# Fitting a helical minibinder to a pentapeptide repeat protein

A lone tryptophan sits in a loop just ahead of a pair of glycines, at one end of a binding site built from loops. The target is a pentapeptide repeat-containing protein from Chloroflexota, possibly just one domain of it, and the binder is an 85-residue minibinder.

Target sequence: MTTVLITACGPNYDAINGCEIDAKTKCPKVDLSEAVLIEANLSQGDLSGANLSQTDLSGANLIYTDLREANLTDANLTGADLMGADLRDANLTRTNLTGAGYNKFTQFPEGFDVKEAGMSWNGGTAAK

Starting binder: MSLKELIDKLVAVKGKESDKEILEKAAKEGVEKAERVEKLTGRKYSEEKKKRQALRYAFNYILKTALKLGIIDDDEFRELFIKLN

A model of the two together, with the target as the first chain:
Amino acid sequence: MTTVLITACGPNYDAINGCEIDAKTKCPKVDLSEAVLIEANLSQGDLSGANLSQTDLSGANLIYTDLREANLTDANLTGADLMGADLRDANLTRTNLTGAGYNKFTQFPEGFDVKEAGMSWNGGTAAK
Amino acid sequence: MSLKELIDKLVAVKGKESDKEILEKAAKEGVEKAERVEKLTGRKYSEEKKKRQALRYAFNYILKTALKLGIIDDDEFRELFIKLN
């Protein structure tokens, strides 16, 4: 009874497998495979180790999101905003990153080629 | 840099818009994006969550515009983004 009332009126209204789809979410290792998360705000979230395979994250806000060790195999990240995101050790096999934004704080897996992936520099011009 | 200082710099660069017009445009973009997300995902947000998301989108619109125009750099963007979100 209490759980139903909280779900109906509380911040967990938009949750998938117990993970609230919102900024600053804490959902390490969550299974969000095949989820539709188009333009979702997941900024500053902890999605480390999450299963995001075949997820539609097109246009999503992933600014400063922890995606270390996440499985993004076959995910759609077209136009997503990855400024400051941490993708170290993520699986980006067949991930569509066309037009996804990055800056100098975005961290990529070893050997990743942002140019080959078609990503867009969205950082500032104020280098030293 | 404060949000007020950032908005003042945006007014100076844009030349045609007051700080009120810039804030109204950012708020409009925020509401439209929040509504589009609901439509595209099929998820239903509470009115409170929609307002919170719209406000965050509005702040992000302002910060990204300032970054694109060279008014702030990546370090300033990071600090302001964390403060405002």

Every structure here is computed, and every effect on binding reflects a prediction model's judgment of the interface rather than a measurement. Each candidate is made from, and compared with, the best binder so far, called the working design. All mutations are in the binder.

## Helix 3 and the acidic loops

What does p.Lys49Arg do, given that Lys49 forms a salt bridge with the target's Asp14, hydrogen-bonds to the Ile21 backbone and rests against Asp22? Predicted binding is about the same, so lysine stays. Arginine keeps those partners and adds a salt bridge to Glu20, but binder residues 53 and 74 each lose a hydrogen bond, which may cancel the gain.

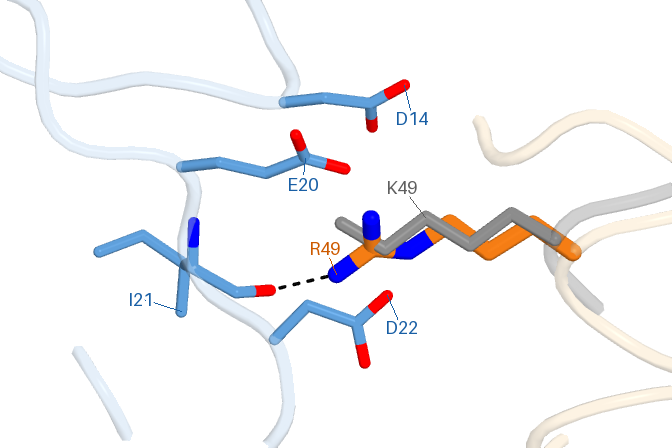
The p.Lys49Arg mutation near Asp14, Glu20, Ile21 and Asp22, with the old side chain gray, the new one orange and target residues blue. Only one of the repeated predictions is pictured each time, with dashes for its possible hydrogen bonds; only those that persist from model to model count as bonds in the text.

Gln53 hydrogen-bonds to the target's Asp22 and Asn41, so what follows from p.Gln53Glu? The candidate is predicted to bind more tightly and becomes the working design. Glutamate keeps the Asn41 bond but puts a negative charge near Asp22, and several contacts elsewhere disappear. The contacts do not explain the gain.

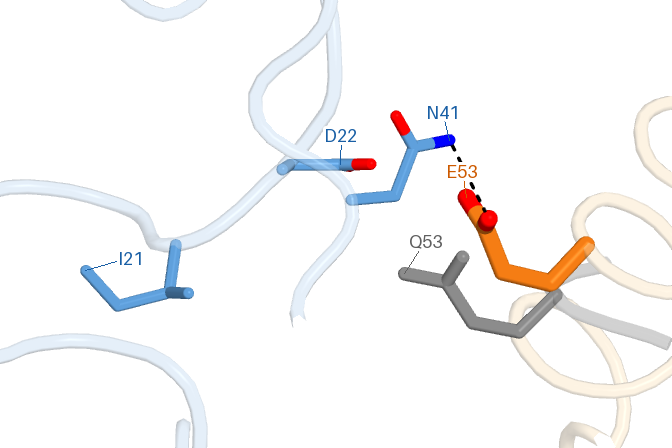
The p.Gln53Glu mutation beside the target's Ile21, Asp22 and Asn41.

With Glu53 present, Lys49 forms salt bridges to both Asp14 and Asp22 on the target. How does p.Lys49Arg fare in this setting? The prediction is again essentially unchanged, and lysine remains. Arginine holds Asp14 and the Ile21 backbone but only packs against Asp22. Either positive side chain seems to suit this acidic patch.

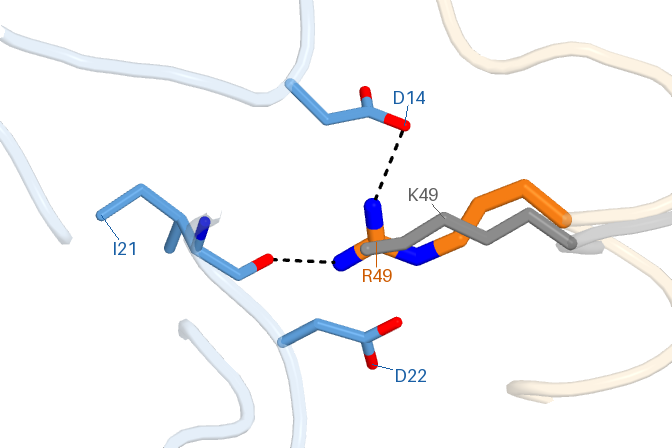
The p.Lys49Arg mutation among the target's Asp14, Ile21 and Asp22.

## Around Ile63 and Glu39

Phe81, on helix 4, lies against the target's Ser43, Gln44, Ile63 and Tyr64. What does the added hydroxyl of p.Phe81Tyr do? Modelled binding holds steady, and phenylalanine stays. Tyrosine preserves the packing and hydrogen-bonds to Ser43 and Asn61. Perhaps those bonds merely replace ones the same groups could make with water.

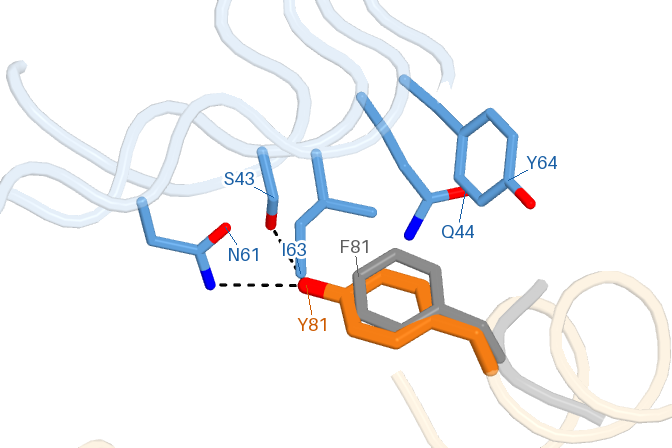
The p.Phe81Tyr mutation with the target's Ser43, Gln44, Asn61, Ile63 and Tyr64.

What about p.Leu40Arg with p.Ile82Val, when Leu40 only grazes the target's Ile38 and Glu39, and Ile82 just brushes Gln44? The pair is predicted to bind about as well as the working design and is not kept. Arg40 forms a salt bridge with Glu39, while Val82 stays marginal. An exposed charge pair may be worth little here.

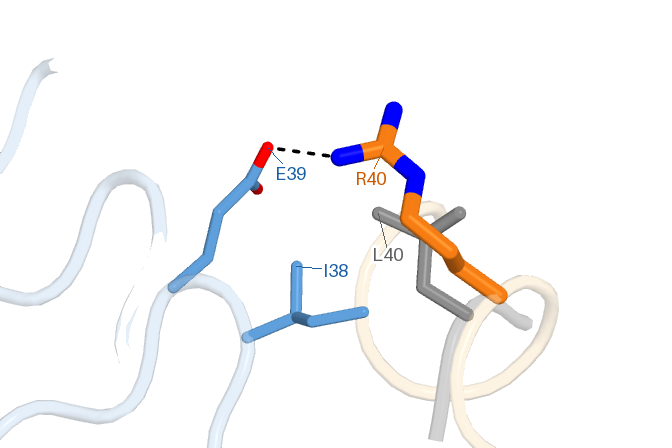
The p.Leu40Arg mutation near the target's Ile38 and Glu39.

Ala34, in helix 2, has no lasting contact with the target, and Asn60, in helix 3, scarcely reaches its Asn61. How do p.Ala34Pro and p.Asn60Leu fare together? This candidate is predicted to bind more tightly, and both mutations carry forward. Leu60 packs against Ile63, a plausible hydrophobic gain. Pro34 makes no steady contact but could reshape its helix, so neither mutation can take sole credit.

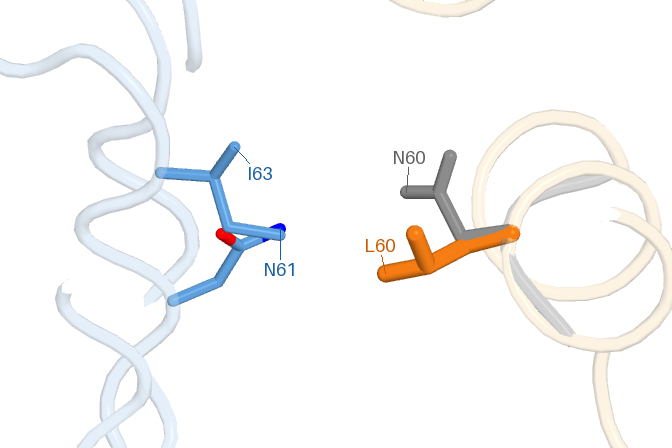
The p.Asn60Leu mutation beside the target's Asn61 and Ile63.

## Charged residues of helices 3 and 4

Glu53 packs against and hydrogen-bonds to the target's Asn41, close to the like charge of Asp22. What happens with p.Glu53Asn? Binding is predicted to be weaker, so glutamate stays. Asparagine hardly reaches either residue. It is probably too short for the Asn41 bond that both glutamine and glutamate make.

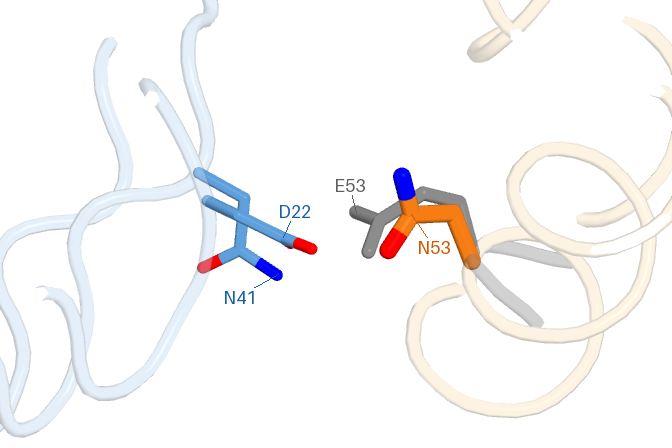
The p.Glu53Asn mutation near the target's Asp22 and Asn41.

Lys64 forms a salt bridge with the target's Asp81. What does reversing its charge with p.Lys64Glu bring? The candidate is predicted to bind far more weakly and is dropped. No reliable bound arrangement emerges, so there are no new contacts to read. Replacing attraction to Asp81 with repulsion is the likely cause.

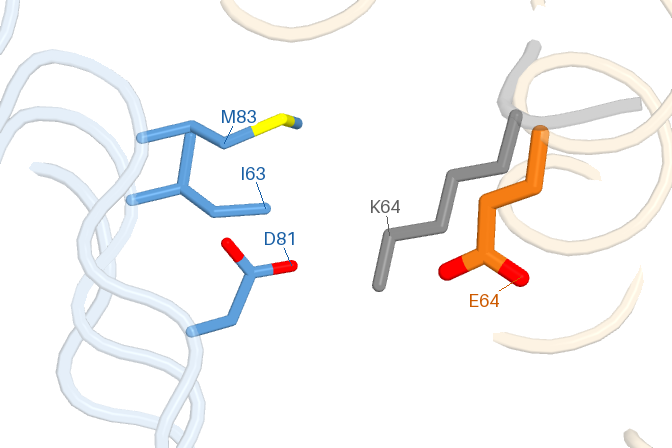
The p.Lys64Glu variant laid onto the earlier design's pose, with the target's Ile63, Asp81 and Met83.

And p.Glu79Val, at a helix 4 residue with no consistent target contact? It is predicted to bind far more tightly and joins the working design. Valine makes no steady contact either. Over on helix 2, Leu40 now packs against the target's Glu39 and Thr41 against Ile38, while Arg36 loses its salt bridge to Glu39. The effect may be indirect, through the binder's fold or overall charge, but the contacts leave its size unexplained.

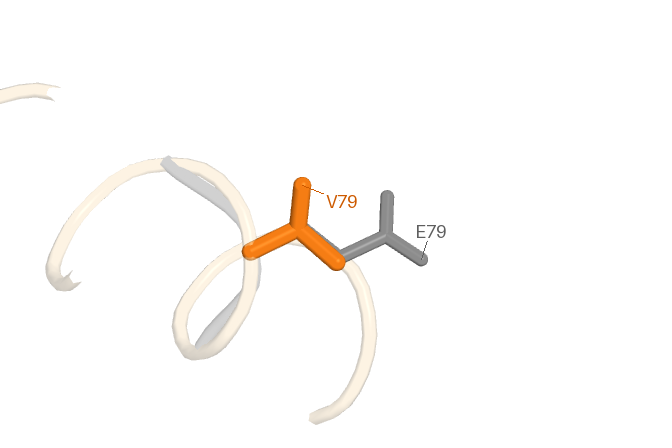
The p.Glu79Val mutation, with no target residue close enough to be drawn.

What comes of combining p.Lys64Arg, at the salt bridge to the target's Asp81, with p.Phe81Val, whose original ring lies on Gln44, Ile63 and Tyr64? The pair is predicted to bind much more weakly and is set aside. Arg64 keeps the bridge and adds packing on Met83. Val81 touches Tyr64 and makes a backbone hydrogen bond to Gln44, but loses Ile63. The missing ring is the likelier culprit, though neither mutation is tested alone.

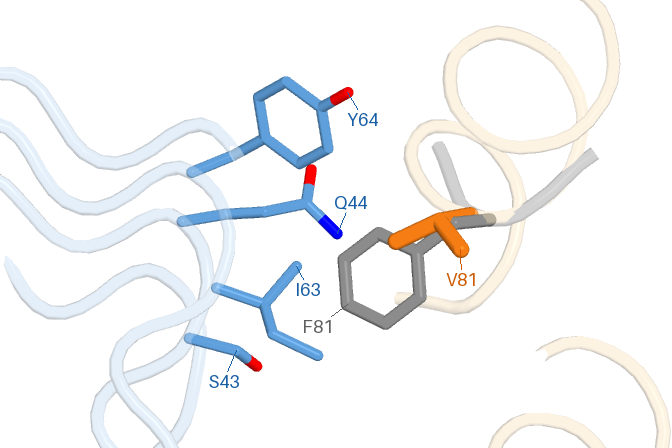
The p.Phe81Val mutation with the target's Ser43, Gln44, Ile63 and Tyr64.

Asp74 nestles against the target's Lys104, Phe105 and Gly123 and hydrogen-bonds to the Gly124 backbone. How does p.Asp74Trp play out? Far weaker binding is predicted, and aspartate stays. The model cannot place this candidate with confidence. A bulky indole probably fits poorly here, and it cannot accept hydrogen bonds as a carboxylate does.

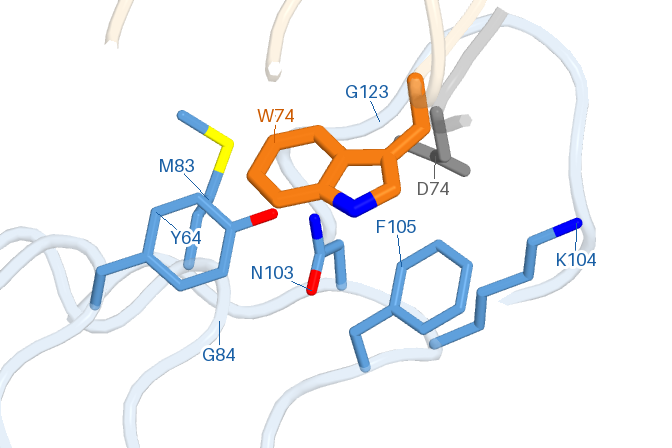
The p.Asp74Trp mutation near the target's Tyr64, Met83, Asn103, Lys104, Phe105 and Gly123.

## Helix 2 and its neighbors

Tyr45, in the loop after helix 2, only skims the target's Tyr13. What does removing its hydroxyl with p.Tyr45Phe do? Predicted binding is much the same, and tyrosine is retained. Phenylalanine makes a similarly faint contact with Asp14, suggesting that the hydroxyl contributes little.

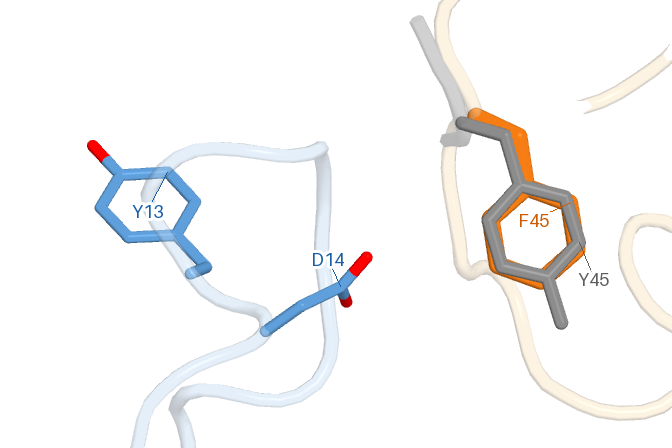
The p.Tyr45Phe mutation near the target's Tyr13 and Asp14.

Lys33 pairs with the target's Glu39, and Tyr57 rests on Asn41. Where do p.Lys33Arg and p.Tyr57Leu lead? This candidate is predicted to bind far more weakly, and neither mutation is kept. Arg33 packs on Glu39 and hydrogen-bonds to the backbones of Glu39 and Gly59, while the binder's Arg36 takes over the salt bridge. Leu57 has no steady partner, and Leu40 and Thr41 lose their packing. Either mutation, or both, could be unsettling helix 2.

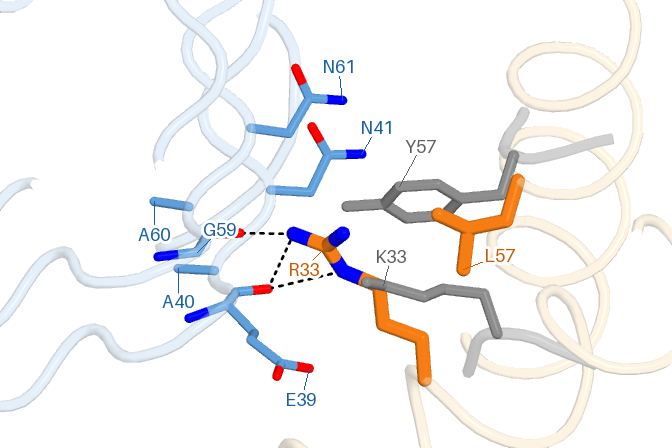
The p.Lys33Arg and p.Tyr57Leu mutations with the target's Glu39, Asn41, Gly59 and Asn61.

## The Lys104 and Gly124 loops

What does p.Asp74Gln do where aspartate meets the target's Lys104, Phe105, Gly123 and the Gly124 backbone? It is predicted to bind more weakly and is not adopted. Glutamine hydrogen-bonds to Asn103 and the Asn122 backbone, but gives up Phe105 and Gly124. The new bonds apparently cannot replace the fit of a short, charged side chain.

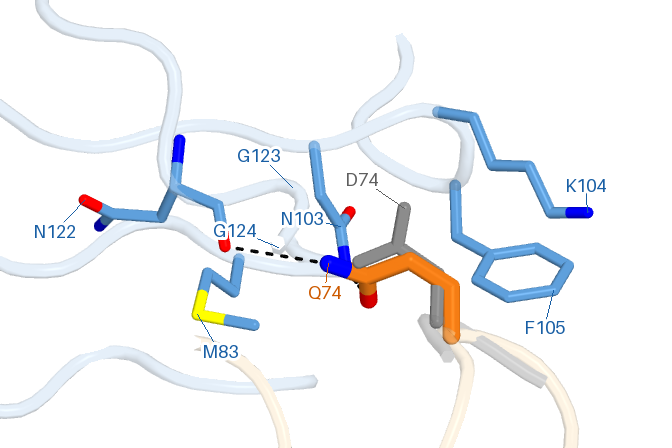
The p.Asp74Gln mutation among the target's Asn103, Lys104, Phe105, Asn122, Gly123 and Gly124.

How about p.Asp74Ser at that same spot, together with p.Val37Ala, where valine leans on the target's Glu39? The prediction is for weaker binding, so both are discarded. Ser74 retains only its packing on Lys104, and Ala37 hardly meets Glu39. Both smaller side chains give up contact, so the blame cannot be divided.

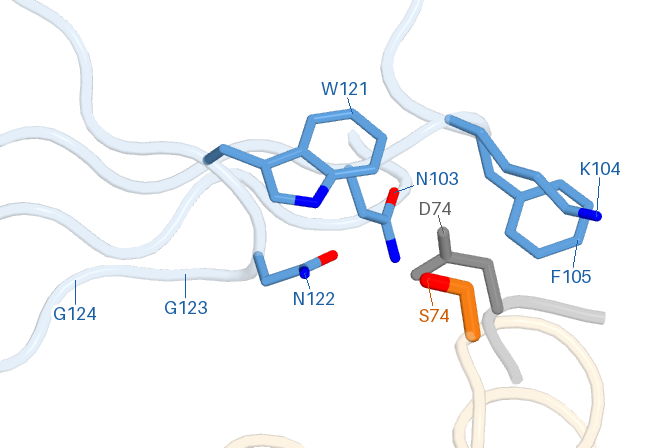
The p.Asp74Ser mutation near the target's Lys104, Phe105, Trp121, Gly123 and Gly124.

Leu67 covers the target's Gly123 and Gly124, and Asp75 forms a salt bridge with Lys104. What do p.Leu67Asn and p.Asp75Gln do together? The candidate is predicted to bind far more weakly, and the working design stands. No dependable complex is found. Losing nonpolar packing, the charge pair or both could be responsible.

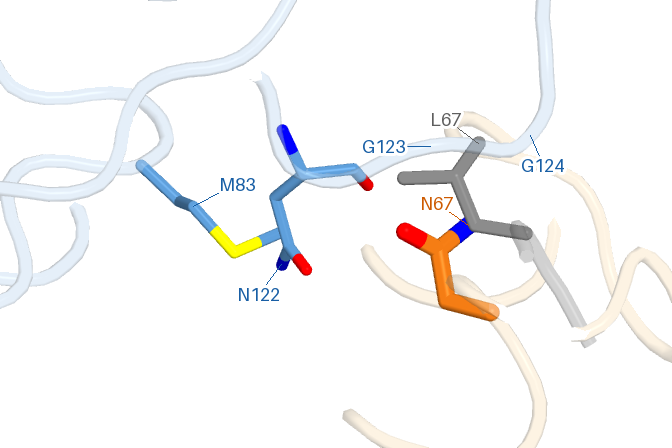
The p.Leu67Asn mutation beside the target's Met83, Asn122, Gly123 and Gly124.

## What the target asks of a binder

The best design overall carries p.Ala34Pro, p.Gln53Glu, p.Asn60Leu and p.Glu79Val. It has a confidently modelled interface and is predicted to bind far more tightly than the starting binder.

Final binder: MSLKELIDKLVAVKGKESDKEILEKAAKEGVEKPERVEKLTGRKYSEEKKKREALRYAFLYILKTALKLGIIDDDEFRVLFIKLN

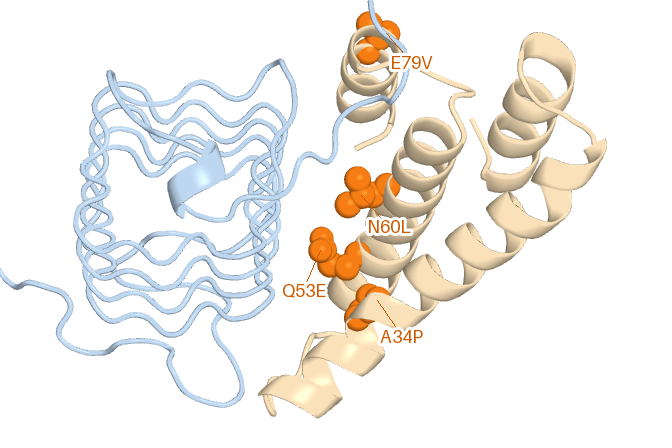
The whole final complex, with the target pale blue, the binder pale orange and side chains that differ from the start as orange spheres.

The predictions favor a binder that meets the target's acidic loops with positive side chains: Lys64 at Asp81, lysine or arginine at position 49 for Asp14, Arg52 and Arg56 at Asp22, and Lys33 at Glu39. Of these, position 64 has the clearest evidence, while 52 and 56 are untested. Position 53 does best with glutamate, which reaches the target's Asn41, and position 74 with aspartate, which bonds to the Gly124 backbone.

Around the target's Ile63 and Tyr64, the models favor an aromatic ring at binder position 81 and leucine at 60, the latter tested only alongside Pro34. Val37, Tyr57, Leu67 and Asp75 look worth keeping, though the evidence comes from paired mutations. Valine is strongly preferred to glutamate at 79, despite lying off the interface.

The predictions argue against a negative charge at 64, a shortened side chain at 53, and a bulky or neutral replacement at 74. They also caution against prizing extra polar contacts, since those added at 40, 49 and 81 bring no computed gain.